The starting design was an antibody Fv modelled against an acyl carrier protein from Ruminococcus.

Target sequence: MFEIMKKVLEEEYGITDIAPDMNIRRDLGLSSFDLMNLICIVEERFGIELDEEQYRHLTTVGEMCDMVGALAEKQGI

Starting design: VH: EVQLVQSGAEVKKPGSSVKVSCKASGYIVSDEPLHWVRQAPGQSLEWIGYILDAKRITDYNQKFKNRATLTVDNPTNTAYMELSSLRSEDTAFYYCVNMKLSASYWGQGTLVTVSS VL: DIQLTQSPSTLSASVGDRVTITCRASESDDDEDDNFVTWFQQKPGKAPKLLMYANSNLASGVPSRFSGSGSGTEFTLTISSLQPDDFATYYCQQVVGEIVSFGQGTKVEVK

Backbone model:
């Protein structure tokens, strides 16, 4: 999951040298709207559905990858 | 390629409403946050609000909260901004904008003139 | 409630000059450890064009004479050697929570 997410961040946002412990806002500089857009890209790519409660509390790249990976398994992906 | 194509210029009387369209191509407009921004001639940019239609989210700058309405028509891949109770100070170019961190896609702008 | 104030509002410069534009936020949001600004360039009759994002990253196709820095409540855009194509109005933008704010703009005009 992390390597796929890393490619998405590089391709869509031009962000390189991504580590799992990086803070989405503080280290990557993603606004709330950048995060919303990223979530929509991820939902479409992995066939999952996230709600605001699930993604508004994400802090790090690793947390996002763990949540997406868990939801993809739960929804049969 | 992402493109946003807006409806043509409009002349309105005070107290009326205007509805500006924004047709997207190259992506599904419902699936990404779409912002509306205006600019009075010779003035700065002013954010109106955004819509993320797939999540049924809209939110507005407090200044416009009671007058602006943002919608999406999925079959036509078209977003709309409606502004009611128009005043002369609403004379501006209105833009739809897809704002990403490393890229932004702007409509060509729609001049709305409110003449007393 | 975040207000972005740019200085100067208008700047007269010559080709080759070093130009610095400042964007100051009225306050730092306690929910944001680091604030980031986006810079736009706008020429008359055109929509704004993305110039820089996350304080210091150049948008695609933007020349390396543009640079940016800043943190907290103060951010700068610098043009190391002004070119004829750089006469334009520059806007900073910040997103705090789900609120988008723009600076009032800085017009860079020929001296």
């Amino acid at each position: 999951m992390f390597e796929i997410m890393k490619k998405v961040l590089e391709e869509e946002y031009g962000i390189t040298d991504i580590a799992p412990d990086m803070n989405i806002r503080r280290d990557l500089g993603l606004s709330s709207f950048d995060l919303m857009n990223l979530i929509c890209i991820v939902e479409e790519r992995f066939g999952i559905e996230l709600d605001e409660e699930q993604y508004r509390h994400l802090t790090t790249v690793g947390e996002m990858c763990d949540m997406v990976g868990a939801l993809a398994e739960k929804q049969g992906i | 390629e992402v493109q946003l194509v807006q409806s043509g210029a409009e002349v309105k009387k005070p107290g009326s409403s205007v509805k500006v369209s924004c047709k997207a191509s190259g992506y599904i407009v419902s699936d990404e946050p779409l912002h509306w921004v205006r600019q009075a001639p010779g003035q700065s940019l002013e954010w109106i609000g955004y819509i993320l239609d797939a999540k049924r989210i809209t939110d507005y700058n407090q200044k416009f909260k009671n007058r602006a309405t943002l919608t999406v028509d999925n079959p036509t891949n078209t977003a709309y901004m409606e502004l009611s109770s128009l005043r002369s100070e609403d004379t501006a170019f209105y833009y739809c904008v897809n704002m990403k961190l490393s890229a932004s896609y702007w409509g060509q702008g729609t001049l709305v003139t409110v003449s007393s | 409630d975040i207000q972005l104030t740019q200085s100067p509002s208008t700047l007269s410069a010559s080709v080759g000059d070093r130009v610095t534009i400042t964007c100051r936020a009225s306050e730092s949001d306690d929910d944001e450890d680091d604030n980031f600004v986006t810079w736009f360039q706008q020429k008359p009759g055109k929509a704004p064009k993305l110039l820089m994002y996350a304080n210091s990253n150049l948008a695609s196709g933007v020349p390396s004479r543009f640079s940016g820095s800043g943190s907290g409540t103060e951010f700068t855009l610098t043009i190391s050697s002004l070119q004829p194509d750089d006469f334009a109005t520059y806007y900073c933008q910040q997103v705090v929570g789900e609120i988008v704010s723009f600076g009032q703009g800085t017009k860079v005009e020929v001296k």

Every structure and binding effect described here was computed, not measured. Residues are numbered sequentially along each chain; those marked heavy or light belong to the antibody.

The Fv sat over the target helix bearing Phe33, Met36, Asn37 and Cys40. Heavy His35 and Tyr50 and light Val95, Glu98 and Val100 surrounded target Phe33, while heavy Pro33 and Leu52 lay farther along the helix. Heavy Leu101 rested against target Tyr13, Ile15 and Leu30. Salt bridges joined heavy Lys55 to target Glu43, heavy Lys100 to target Glu12, and light Asp33 to target Arg26. Each mutant was made from, and compared with, the best design so far, called the incumbent.

## Light V100R

Light V100R, in CDR-L3, was predicted to bind far worse than the starting design. The valine had lain against target Phe33, and the mutant could not be placed reliably on the target. A long, charged side chain probably fitted poorly beside this enclosed aromatic ring.

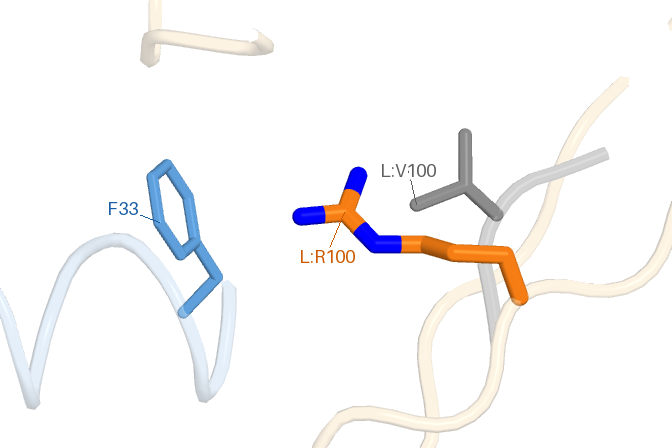
Light V100R beside target Phe33, with the old side chain gray, the new one orange and the target residue blue. Throughout, dashed lines are the polar contacts of just the one model drawn; a bond that most other predictions lack is treated as absent in the text.

## Light D31W

Light D31W, in CDR-L1, left the score essentially unchanged. Neither aspartate nor tryptophan kept a contact with the target, which may explain why so large a change in size and charge mattered so little.

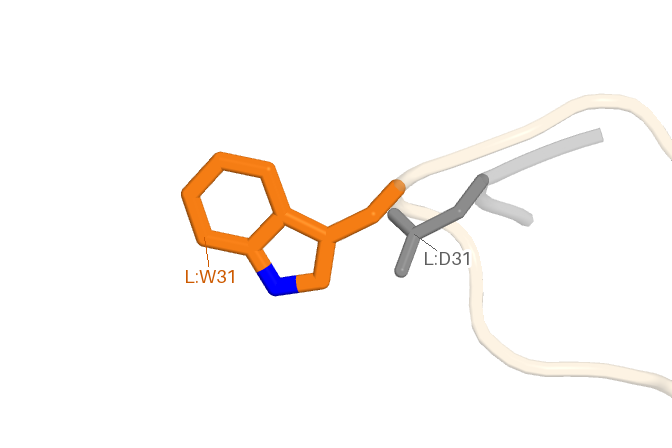
Light D31W, with no target residue near enough to be drawn.

## Heavy E32Q

Heavy E32Q, in CDR-H1, was superior by the score and became the incumbent. Glutamate had only grazed target Asn37, whereas glutamine settled against it. Elsewhere, heavy Lys55 gained contact with target Cys40, and heavy Ser102 formed a hydrogen bond to the backbone of target Tyr13. Glutamine keeps the shape of glutamate without its charge, which plausibly suited an acidic target.

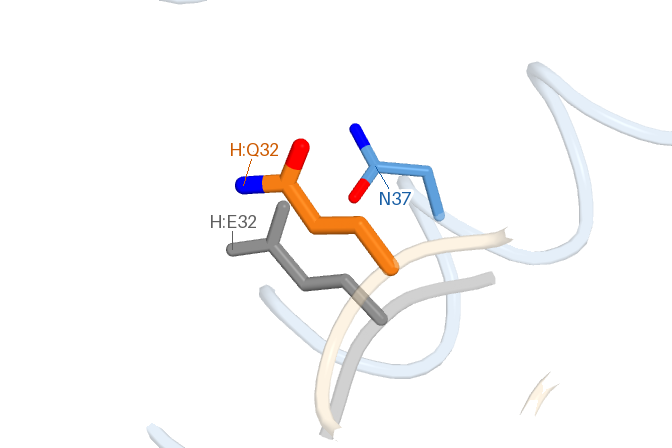
Heavy E32Q beside target Asn37.

## Heavy K55F

With heavy K55F, in CDR-H2, the Fv was predicted to bind worse. Lysine had touched target Cys40, paired with Glu43 and donated a hydrogen bond to the Leu50 backbone. Phenylalanine lay against target Ile39, Cys40 and Tyr55 but could make neither polar interaction. The added nonpolar contact apparently did not repay that loss.

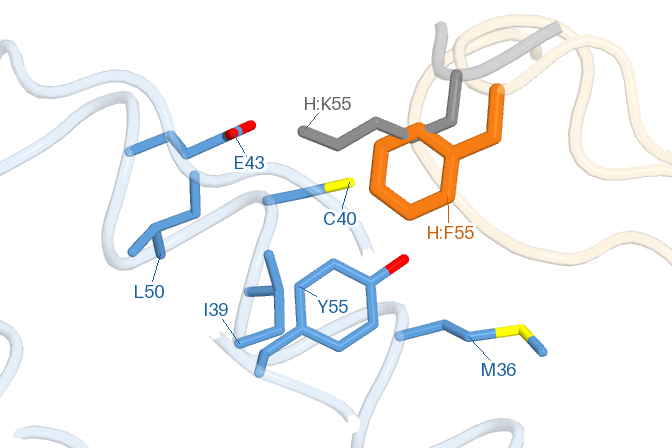
Heavy K55F among target Met36, Ile39, Cys40, Glu43, Leu50 and Tyr55.

## Heavy L52S

Heavy L52S, also in CDR-H2, was far inferior by the score. Leucine had covered target Met36 and Cys40, a helical turn apart, while serine scarcely reached Met36. The short, polar replacement probably left this hydrophobic patch poorly covered.

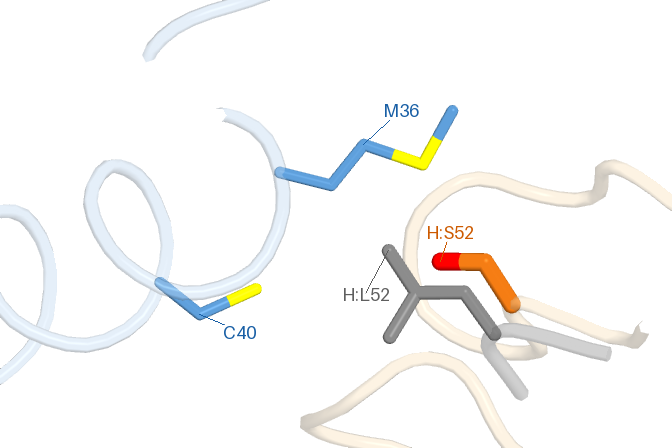
Heavy L52S beside target Met36 and Cys40.

## Light N35F

The CDR-L1 mutant light N35F scored about level with the incumbent and was not kept. Asparagine had made no lasting contact, and phenylalanine leaned on target Arg26. Aromatic rings often lie favorably against arginine, but here the new contact brought no clear predicted benefit.

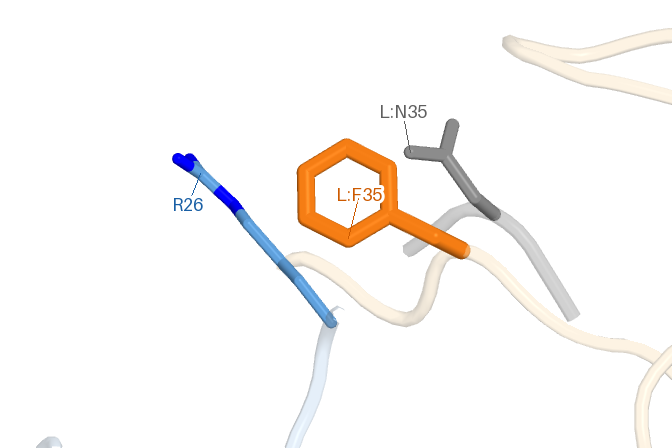
Light N35F beside target Arg26.

## Light N35H

Light N35H was predicted to bind about as well as the incumbent. Histidine, like asparagine, had no consistent hold on the target. Taken with the phenylalanine result, this suggested a tolerant position that contributed little.

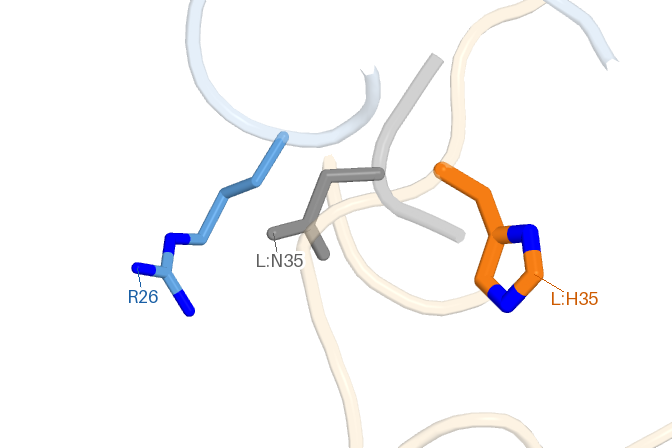
Light N35H with target Arg26.

## Heavy K55N + light E98V

Heavy K55N + light E98V, in CDR-H2 and CDR-L3, was predicted to bind far worse. In the incumbent, the lysine had engaged target Cys40, Glu43 and Leu50, and the glutamate had rested on target Phe33 and Met36. The mutant gave no dependable model of the complex. Losing the lysine's salt bridge was a plausible cause, as with heavy K55F, but the effects of the paired mutations could not be separated.

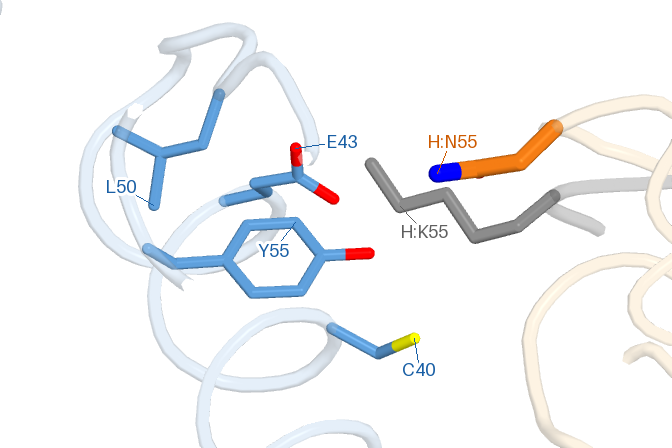
Heavy K55N with target Cys40, Glu43, Leu50 and Tyr55.

## Light F36H

Light F36H, in CDR-L1, was predicted to bind better and was carried forward with heavy E32Q. Phenylalanine had lain against target Arg26 and Gly29. Histidine kept the Gly29 contact and formed hydrogen bonds to the backbone of target Arg25 and Arg26, while heavy Leu101 also reached Gly29. A smaller ring with polar nitrogens may have been a better match for this exposed backbone.

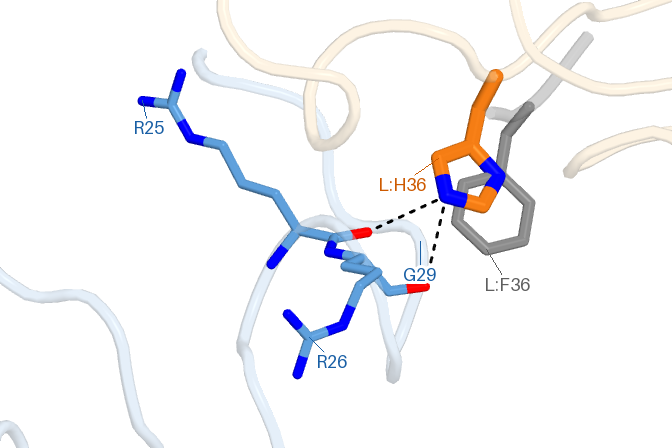
Light F36H beside target Arg25, Arg26 and Gly29.

## Heavy P33V + S102N

Heavy P33V + S102N, in CDR-H1 and CDR-H3, was superior by the score, and both mutations joined the incumbent. Proline had touched target Phe33 and Asn37. Valine kept those contacts, added Met36 and made a hydrogen bond to Asn37 through its backbone. Proline lacks a backbone NH, so replacing it can supply a donor.

Heavy Asn102 kept the serine's hydrogen bond to the target Tyr13 backbone and also pressed against that residue. Nearby, heavy Lys100 gained contact with target Tyr13 and a hydrogen bond to the Glu12 backbone. Either mutation, or both, could have produced the gain.

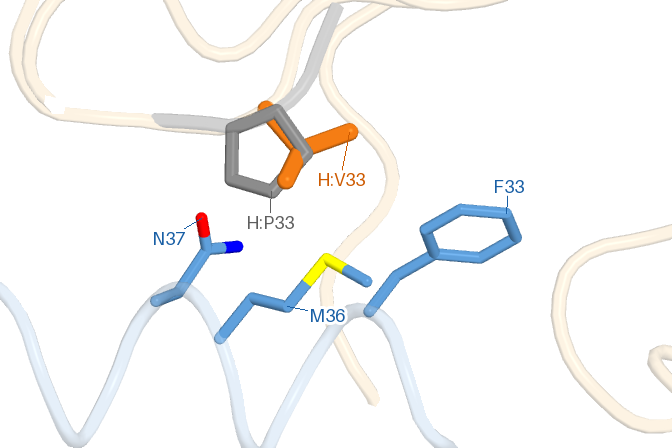
Heavy P33V beside target Phe33, Met36 and Asn37.

## Heavy I57L

Heavy I57L, in CDR-H2, made no appreciable difference to the score. Isoleucine had brushed target Tyr55, and leucine made only glancing contact with Met36, Glu52 and Tyr55. Neither isomer fitted closely at this edge of the interface.

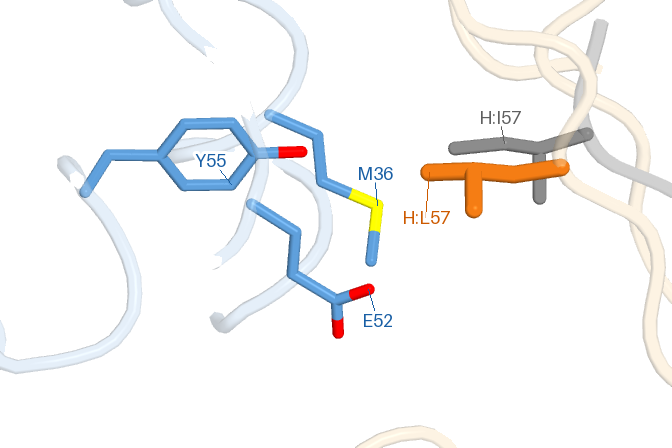
Heavy I57L near target Met36, Glu52 and Tyr55.

## Heavy A54S

In the same loop, heavy A54S was roughly equal to the incumbent by the score. Alanine had no persistent contact, and serine just reached target Cys40. The added hydroxyl found no hydrogen-bonding partner on the target.

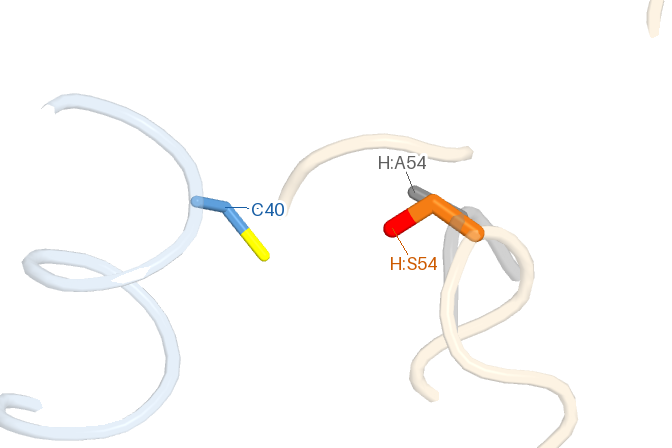
Heavy A54S near target Cys40.

## Light G97Y

Predicted binding was little changed by light G97Y, in CDR-L3. Glycine and tyrosine both used their backbone to form a hydrogen bond with target Ser32. The large ring was accommodated but added no steady contact of its own.

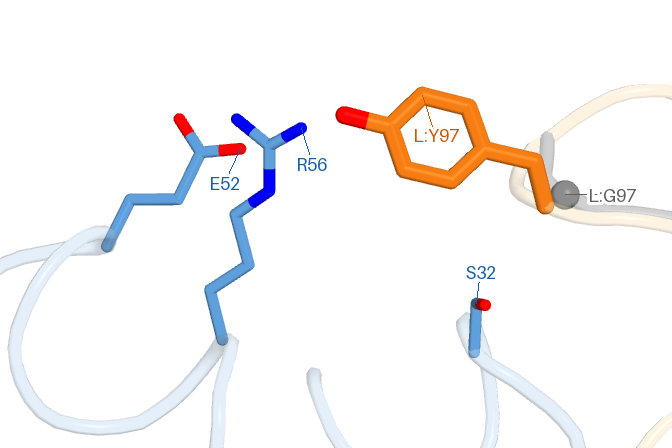
Light G97Y with target Ser32, Glu52 and Arg56.

## Heavy Q32N + light E98I

Heavy Q32N + light E98I scored on a par with the incumbent. The shorter amide in CDR-H1 all but lost contact with target Asn37. In CDR-L3, isoleucine stayed on target Phe33 and removed a negative charge near target Glu52, but no longer touched Met36. Relief of repulsion may have offset looser packing, or each change may have mattered little.

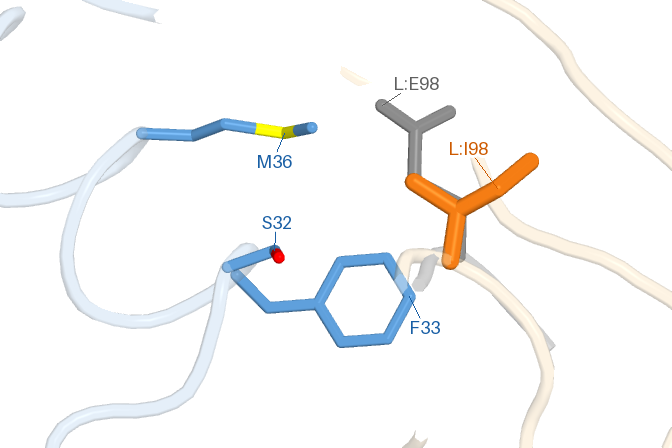
Light E98I beside target Ser32, Phe33 and Met36.

## Heavy D31K + light D33E

Heavy D31K + light D33E, in CDR-H1 and CDR-L1, was predicted to bind neither clearly better nor worse. The lysine turned a close approach of like charges into a salt bridge with target Glu44. Light Glu33 stayed against target Arg25 but lacked the aspartate's hydrogen bond to target Asn23, and light Asp34 lost its salt bridge to Arg25. These gains and losses may have cancelled.

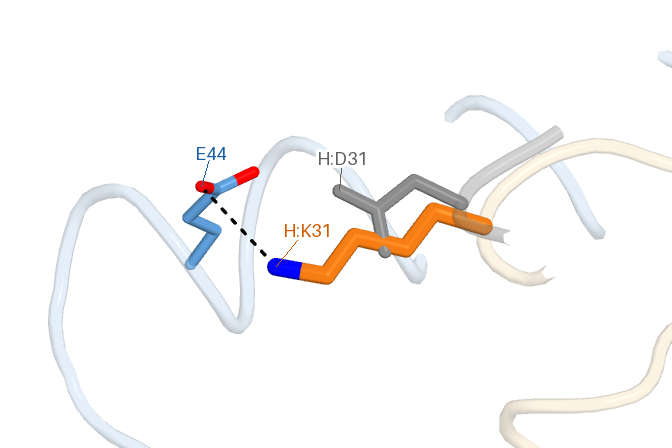
Heavy D31K beside target Glu44.

## Heavy Y50L + light D33S

Heavy Y50L + light D33S, in CDR-H2 and CDR-L1, was inferior by the score. Tyrosine had spanned target Phe33 and Met36, whereas leucine reached only Phe33. Serine gave up the aspartate's contacts with target Asn23 and Arg25 and merely skimmed Arg26, and light Asp34 again lost its salt bridge. Similar light-chain losses had been tolerated in the preceding mutant, which cast suspicion on Y50L, although neither mutation was tested alone.

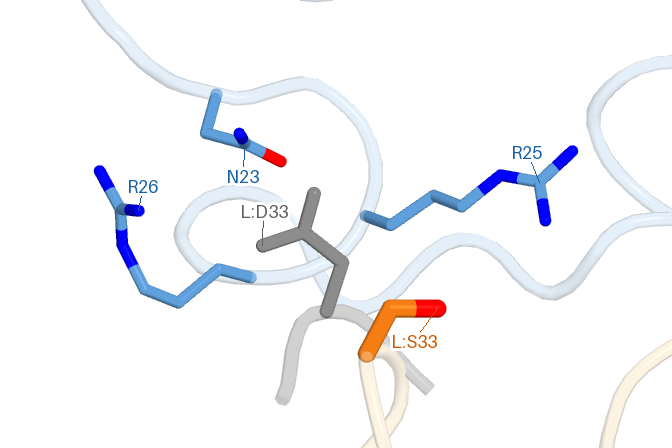
Light D33S with target Asn23, Arg25 and Arg26.

## Light H36F + V100A

Light H36F + V100A, in CDR-L1 and CDR-L3, scored about the same as the incumbent, which was retained. Both rings lay against target Arg26 and Gly29; the histidine's earlier hydrogen bonds were absent from this incumbent's model. Alanine hardly reached target Phe33, which valine had contacted. Heavy Leu101 also lost target Gly29, and light Asp34 its salt bridge to target Arg25. The contacts did not explain why these losses, and the reversal of a previously favorable mutation, cost so little.

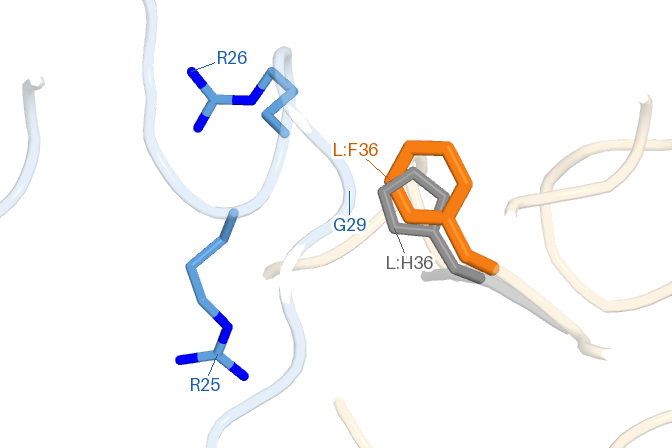
Light H36F beside target Arg25, Arg26 and Gly29.

## The resulting design

The best design overall carried heavy E32Q + P33V + S102N and light F36H. It was predicted to bind far better than the starting design, and its interface was modelled with confidence.

Final design: VH: EVQLVQSGAEVKKPGSSVKVSCKASGYIVSDQVLHWVRQAPGQSLEWIGYILDAKRITDYNQKFKNRATLTVDNPTNTAYMELSSLRSEDTAFYYCVNMKLNASYWGQGTLVTVSS VL: DIQLTQSPSTLSASVGDRVTITCRASESDDDEDDNHVTWFQQKPGKAPKLLMYANSNLASGVPSRFSGSGSGTEFTLTISSLQPDDFATYYCQQVVGEIVSFGQGTKVEVK

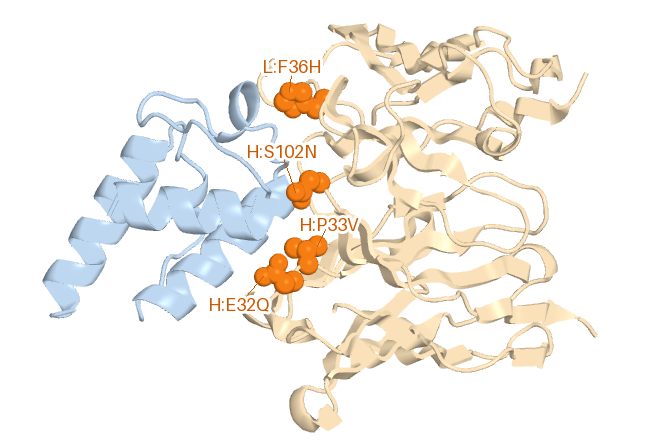
The final complex, with the target pale blue, the Fv pale orange and the side chains that differ from the start as orange spheres.

The predictions favored nonpolar cover for target Phe33, Met36 and Cys40. The clearest case was leucine at heavy 52, with less direct support for tyrosine at heavy 50. At light 100, valine served, and alanine was tolerated in a paired mutant. Heavy His35, Lys100 and Leu101 and light Val95 remained at the interface but were never varied.

Around that core, the predictions favored well-placed polar groups: lysine at heavy 55 for target Glu43 and the Leu50 backbone, and a neutral amide at heavy 32 beside target Asn37. Valine at heavy 33 and asparagine at heavy 102 were favored as a pair, facing target Asn37 and Tyr13 respectively. Histidine at light 36 helped when introduced, though its advantage may depend on the surrounding residues.

The changes to avoid, by these predictions, were arginine at light 100, a small polar residue at heavy 52 and loss of the lysine at heavy 55. Aromatic bulk at light 31, 35 or 97 was tolerated but offered no clear computed gain.